Reading an antibody interface on a ComGF family protein

The binder, an antibody Fv, covered a patch of strands and adjoining loops on a ComGF family competence protein from Psychrobacillus, where hydrophobic side chains lay among charged ones. All structures and outcomes here are a model's predictions, and none has been checked by experiment.

Target sequence: MVLIMWSLYTTEKKVTDPQEVEWGLFIQYVEAYLNNVDSIMVQKSQPGIRFIKEGEEFDVEYASNVIRKQKNRLGNEPLLLNVQALKVSMEGQNITFFVTFFNGQQKEHTMYVTYSK

Starting binder: VH: EVQLVQSGAEVKKPGESLRISCKGSGYTFKHNYIEWVRQMPGKGLEWMGDIYPSLSEINYSPSFQGHVTISADKSISTAYLQWSSLKASDTAMYYCARGRDGDPHILAYWGQGTLVTVSS VL: DIVMTQTPLSLPVTPGEPASISCKSSQSLLDSNYGKDMLTWYLQKPGQSPQLLIYWASKRLSGVPDRFSGSGSGTDFTLKISRVEAEDVGVYYCQNNLGVTYTFGQGTKLEIK

Backbone model:
């Protein structure tokens, strides 16, 4: 009984884990924005990035337990929920996001930035 | 080429106002922080604060908060450092600086400096 | 604010000899998630503006001679010059670049004796 339930739980978690899905969608979303940017930087005052795309300023940053996006410092589009901490670093054209969720899980992803010609 | 060109040397008396400038070229000025750094005669470097011109985001060092005003005019790609009433202790070299591409924390570009002398 | 303390404050060196400069911070500059120390070294040559040498404690800026090396982590950092040349004279500053408030060390004046 316990071994069967444990196996089913493990299999379901691997295939349908909501946090893995949310993480994947978040990464795909951010990566789509990092193609052909005019410029990008790590933020100074809070964990995040600021980038210019087609003349518009975008912020992807930690705020109040989420990672959110703003356009020209307006709006509050949540991209990732239940975030305890975000760390961002940049080396060359590689941006790495380190995320700690409230359940203690940690996720890391390195994204490649391309610039407008 | 990224260049930061500062206004010329100033000789002032205590109590006078002053605004010095830093003009950025070779990059998109309004989308990059400009840092201000003081160097008193014979002393080391002191970070004063910065501005992100597009959004007018300003940070001050606690030591300089309320003693200087940082501003910018993005239409002419120029940042400013301003005193309403100079003191003899404001005599120093003042630098503007900009971070490297992608990381504003790492100051890769520096202006030539503006010497401010405040004496009676 | 993070206090940055450099030693020595004055460093007379014979040309061709090594030099070593210490920088200590009042709190850790390590980004534990990425393993990078947020510590930068500058050189200010006589009569010039500061110039960037090393960032992330040990990464040389392109064009900086390989006789310059940075090391250390956490709160203790070292800049080394394997063979001092006349063009290396000036004042060396460490800087914390953690967060929004930056602080510099007092500077180390390197001189040819």

Binder residues carry VH or VL and are numbered sequentially along each chain; all others are the target's. Each candidate was made from, and compared with, the best design so far, called the parent.

The first candidate changed VH histidine 31 to phenylalanine and VL lysine 36 to arginine. VH His31, in CDR-H1, had rested against Ile52 and Glu57, while VL Lys36, in CDR-L1, had formed a salt bridge with Glu91. The variant was predicted to gain affinity and became the parent. Both new residues kept the same partners. Phenylalanine may have suited the nonpolar Ile52 better, and arginine preserved the positive charge, but neither change was tested alone.

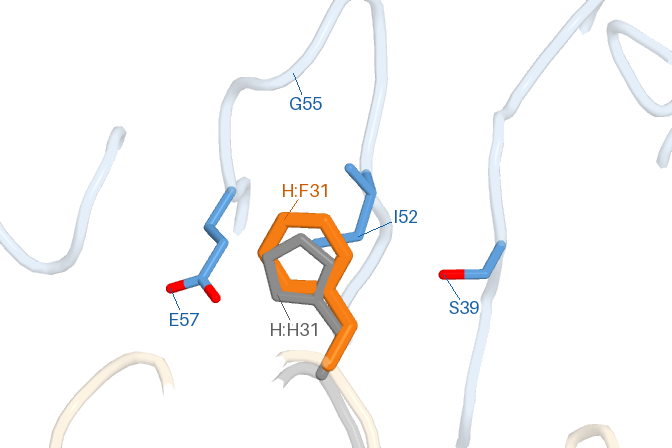
VH histidine 31 to phenylalanine near Ile52 and Glu57, with the old side chain gray, the new one orange and target residues blue. These views use one predicted model apiece and draw its polar contacts as dashes; a bond that most other predictions lack is treated as absent in the text.

Next came VH leucine 55 to tyrosine and VL valine 100 to serine. The leucine, in CDR-H2, had touched Glu57 and Arg73, and the valine, in CDR-L3, Lys44 and Ser45. The predicted effect on binding was neutral, so the parent stayed. VH Tyr55 added a hydrogen bond to Glu57, while VL Ser100 lost touch with Lys44, perhaps offsetting it.

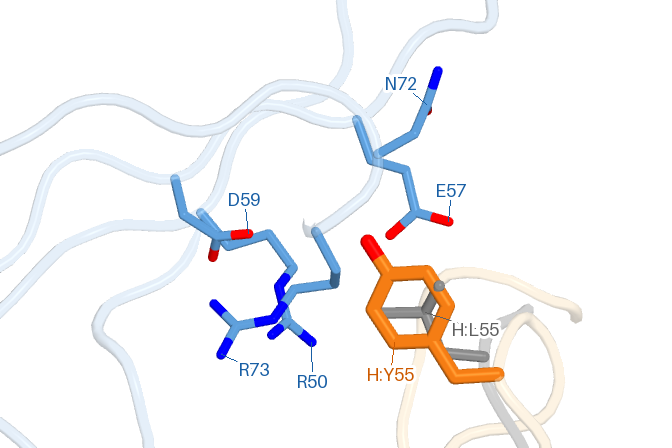
VH leucine 55 to tyrosine near Glu57 and Arg73.

Another candidate paired VH phenylalanine 31 to valine with VH leucine 55 to glutamine. Both old residues had touched Glu57, the phenylalanine also meeting Ile52 and the leucine Arg73. The variant was predicted to bind less favorably than the parent. VH Gln55 kept its neighbors and hydrogen-bonded to Glu57, but VH Val31 reached only Ile52. The new bond may not have repaid the lost packing.

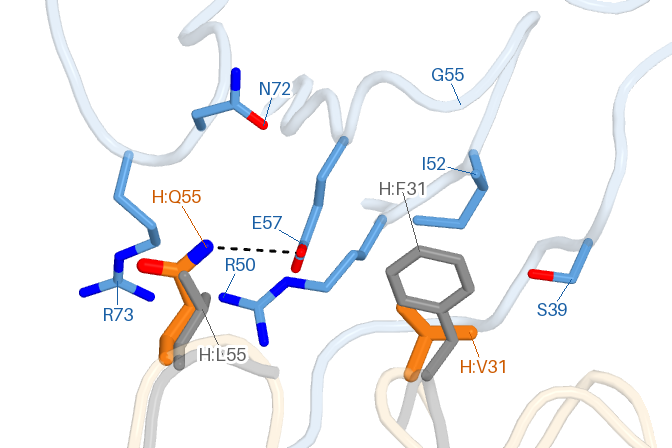
VH phenylalanine 31 to valine and VH leucine 55 to glutamine near Ile52, Glu57 and Arg73.

The same positions, facing Ile52, Glu57 and Arg73, then received VH phenylalanine 31 to histidine and VH leucine 55 to phenylalanine. This variant was predicted to lose much affinity, and the model could not place it reliably. The contacts offered no explanation, since histidine had been present at the start and the similar tyrosine had been accommodated at VH 55.

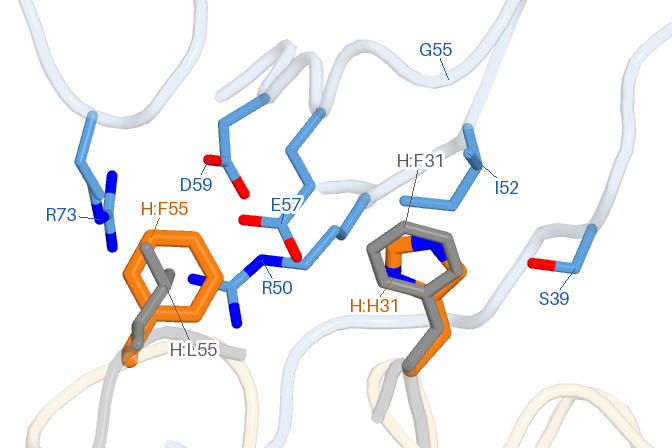
VH leucine 55 to phenylalanine and VH phenylalanine 31 to histidine, overlaid on the parent's pose near Ile52, Glu57 and Arg73.

VH leucine 55 to alanine was combined with VL tyrosine 102 to aspartate. The leucine had lain against Glu57 and Arg73; the tyrosine, in CDR-L3, had hydrogen-bonded to Lys44. The computed verdict was strongly unfavorable. VL Asp102 formed a salt bridge with Lys44, but VH Ala55 no longer reached Glu57, and VH Asp103 left Val42. Lys44 already had two acidic partners, VH Glu35 and VH Asp50, so a third may have added little while packing suffered.

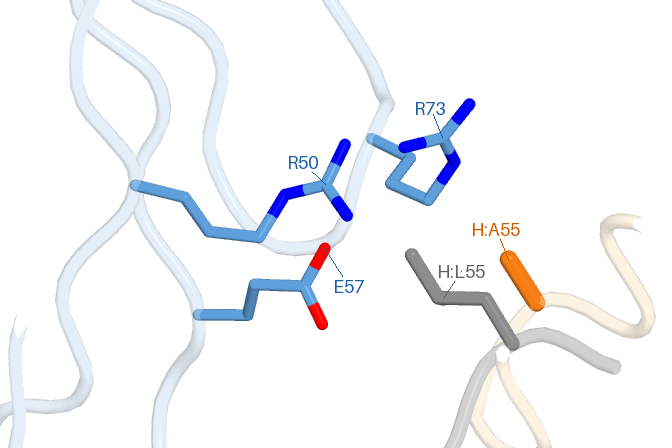
VH leucine 55 to alanine near Glu57 and Arg73.

The following candidate carried VL serine 32 to lysine and VL valine 100 to threonine. The serine, in CDR-L1, had only grazed Lys87, and the valine had sat against Lys44 and Ser45. Modelled binding was about as favorable as the parent's, and the parent was retained. VL Lys32 remained marginal and VL Thr100 merely brushed Ser45, suggesting that both positions were peripheral.

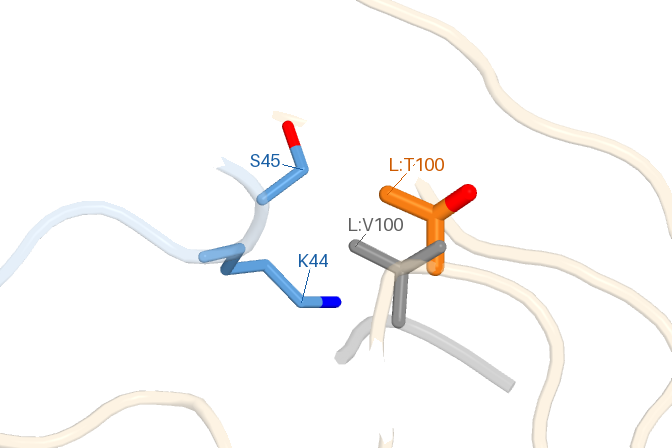
VL valine 100 to threonine near Lys44 and Ser45.

VH tyrosine 33 to threonine came with VL arginine 36 to methionine. The tyrosine, in CDR-H1, had pressed against Met41 and Lys44, and the arginine had paired with Glu91. Predicted affinity fell sharply, and no dependable pose emerged. Threonine probably could not replace the ring's broad surface, and methionine could not form a salt bridge; their separate costs were unknown.

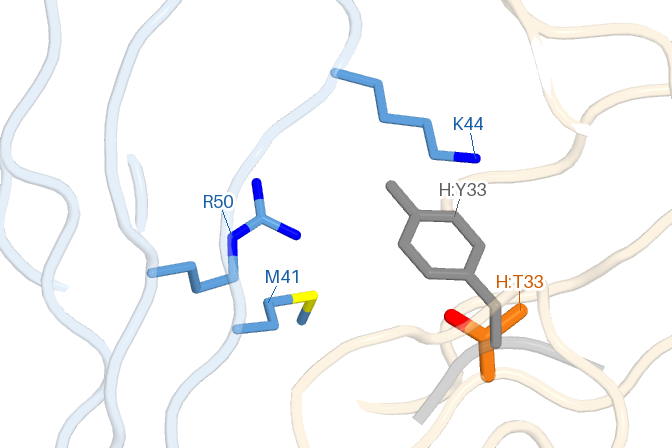
VH tyrosine 33 to threonine near Met41 and Lys44.

VH phenylalanine 31 to leucine and VL tyrosine 102 to histidine altered the ring on Ile52 and Glu57 and a hydrogen-bond partner of Lys44. The predicted effect on binding was highly unfavorable, with the binder's placement uncertain. Leucine kept the hydrophobicity but lacked a flat face, and the shorter histidine may have fallen short of Lys44.

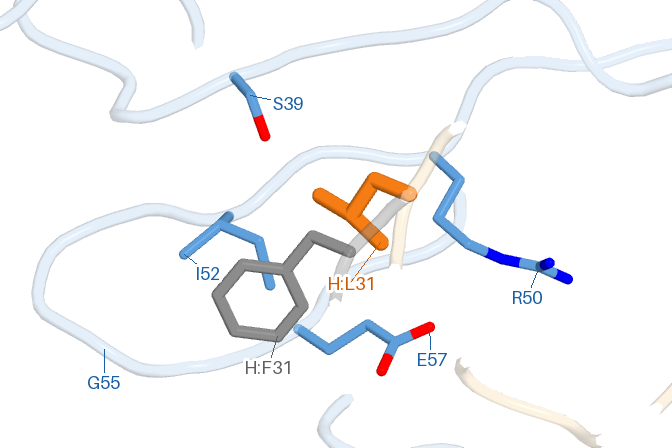
VH phenylalanine 31 to leucine near Ile52 and Glu57.

Then came VH aspartate 103 to glutamate, in CDR-H3, and VL tyrosine 34 to leucine, in CDR-L1. Both old residues had contacted Val42, and the tyrosine also Val88. The variant was expected to bind far less favorably than the parent and lacked a trustworthy pose. The longer acid might have disturbed the neighboring backbone hydrogen bond between VH Gly102 and Val42, though the leucine could also have been responsible.

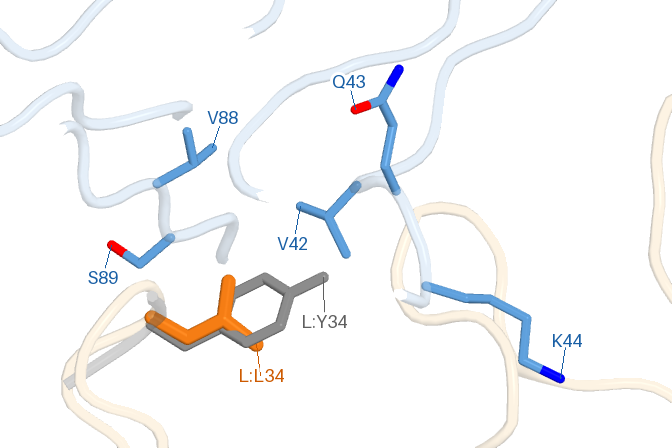
VL tyrosine 34 to leucine, overlaid on the parent's pose near Val42 and Val88.

VH phenylalanine 31 to histidine returned alongside VH tyrosine 52 to asparagine. The phenylalanine had covered Ile52 and Glu57. The tyrosine, in CDR-H2, had lain against Met41, Arg50 and Glu57, hydrogen-bonding to the last. The variant suffered a large predicted loss of affinity, and its pose shifted. VH His31 moved to Ser39 and Met41, VH Asn52 scarcely reached Met41, and VH Ser54 lost its hydrogen bond to Glu57. New contacts from VH Leu55 and VH Glu57 apparently did not compensate. The tyrosine's ring may have helped seat the loop.

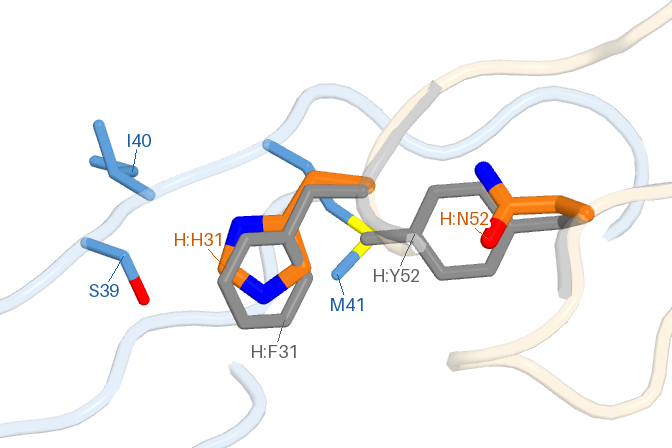
VH phenylalanine 31 to histidine and VH tyrosine 52 to asparagine near Ser39 and Met41, with the parent overlaid on the candidate's pose.

VH phenylalanine 31 to methionine was joined by VH proline 104 to methionine. The former had touched Ile52 and Glu57; the proline, in CDR-H3, had nestled against Met41, Val42 and Lys44. The computed call was strongly unfavorable, and no convincing complex formed. Exchanging two rings for flexible chains may have loosened both the fit and the CDR-H3 backbone.

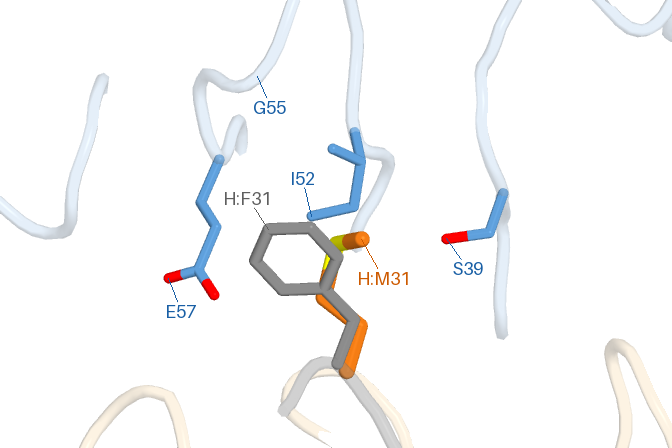
VH phenylalanine 31 to methionine, overlaid on the parent's pose near Ile52 and Glu57.

The next candidate combined VH glutamate 35 to arginine with VH aspartate 103 to glycine. The glutamate, in CDR-H1, had salt-bridged Lys44, and the aspartate had touched Val42. In simulations, predicted binding was much less favorable than the parent's, and the pose was unresolved. Arginine probably repelled Lys44, while glycine removed a side chain and may have made its loop floppier.

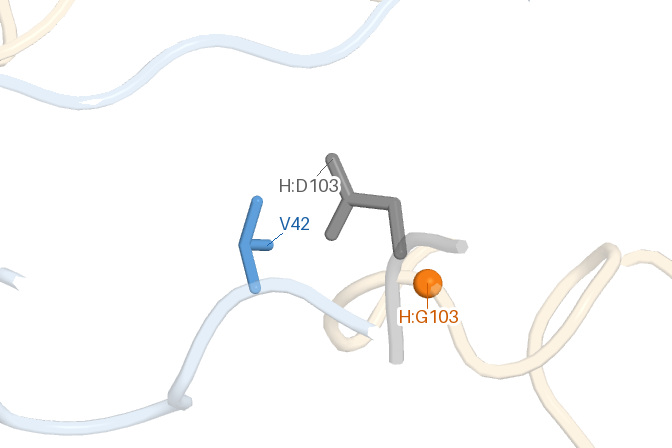
VH aspartate 103 to glycine, overlaid on the parent's pose near Val42.

VH serine 54 to arginine was paired with VL tyrosine 34 to asparagine. The serine, in CDR-H2, had hydrogen-bonded to Glu57, and the tyrosine had rested on Val42 and Val88. The variant gained predicted affinity and became the parent. VH Arg54 formed a salt bridge with Glu57 and lay against Ile52, while VL Asn34 only skimmed Lys87, Val88 and Ser89. VH Phe31 gained Ser39, Ile40 and Met41. It and VH Leu55 left Glu57, and VL Arg36 lost its bridge to Glu91. Arginine's charge and long stem plausibly suited an acid beside a hydrophobic residue, though the asparagine may have contributed too.

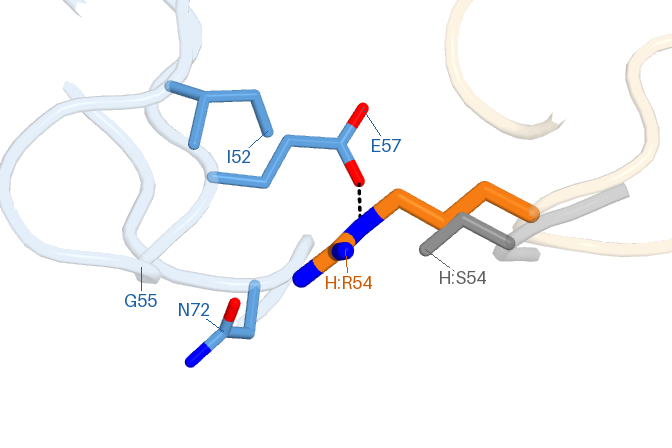
VH serine 54 to arginine near Ile52 and Glu57.

On that parent, VH glutamate 57 to tyrosine was tried with VL tryptophan 56 to leucine. The glutamate, in CDR-H2, had bridged Arg50 and Arg73, and the tryptophan, in CDR-L2, had lain against Glu91. The predicted effect was strongly unfavorable, and the binder adopted a different pose. VH Tyr57 met Val66, Pro78 and Leu81, while VL Leu56 had no lasting contact. Losing the acid between two arginines may have released the original arrangement.

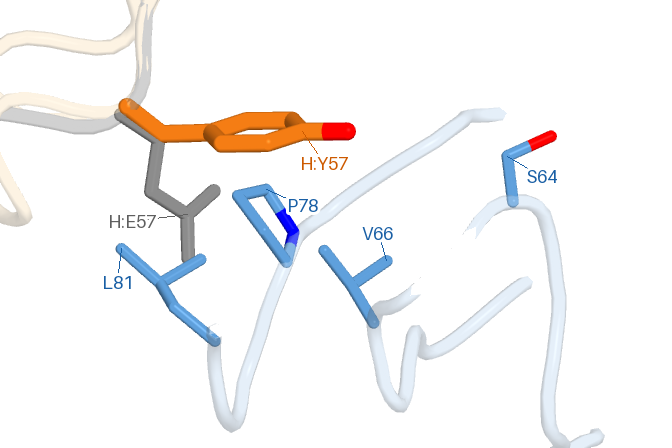
VH glutamate 57 to tyrosine near Val66, Pro78 and Leu81, with the parent overlaid on the candidate's pose.

The best design carried VH Phe31, VH Arg54, VL Asn34 and VL Arg36. It was predicted to bind better than the starting antibody, with a confidently modelled interface.

Final binder: VH: EVQLVQSGAEVKKPGESLRISCKGSGYTFKFNYIEWVRQMPGKGLEWMGDIYPRLSEINYSPSFQGHVTISADKSISTAYLQWSSLKASDTAMYYCARGRDGDPHILAYWGQGTLVTVSS VL: DIVMTQTPLSLPVTPGEPASISCKSSQSLLDSNNGRDMLTWYLQKPGQSPQLLIYWASKRLSGVPDRFSGSGSGTDFTLKISRVEAEDVGVYYCQNNLGVTYTFGQGTKLEIK

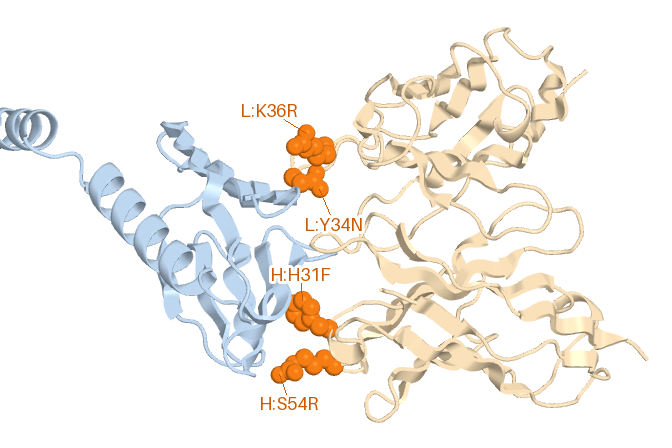
The final complex, with the target pale blue, the binder pale orange and side chains that differ from the start as orange spheres.

Overall, the predictions favored complementary charges backed by close packing, although paired changes left individual contributions uncertain. Target Lys44 was held by acids at VH 35 and VH 50 and by VL Tyr102. Arg50 and Arg73 paired with an acid at VH 57, and target Glu57 with VH Tyr52 and an arginine at VH 54. The strand around Met41 and Val42, with nearby Ile52, favored rings at VH 31, 33, 52 and 104, alongside the backbone bond from VH Gly102 and packing from VH Asp103. Glu91 was met by VL Tyr55 and VL Trp56, and Val88 by the backbone of VL Asn33, while VL 32 and VL 100 appeared tolerant. The predictions argued against shrinking the central rings, reversing or removing the paired acids, and trading packing for a single new polar bond.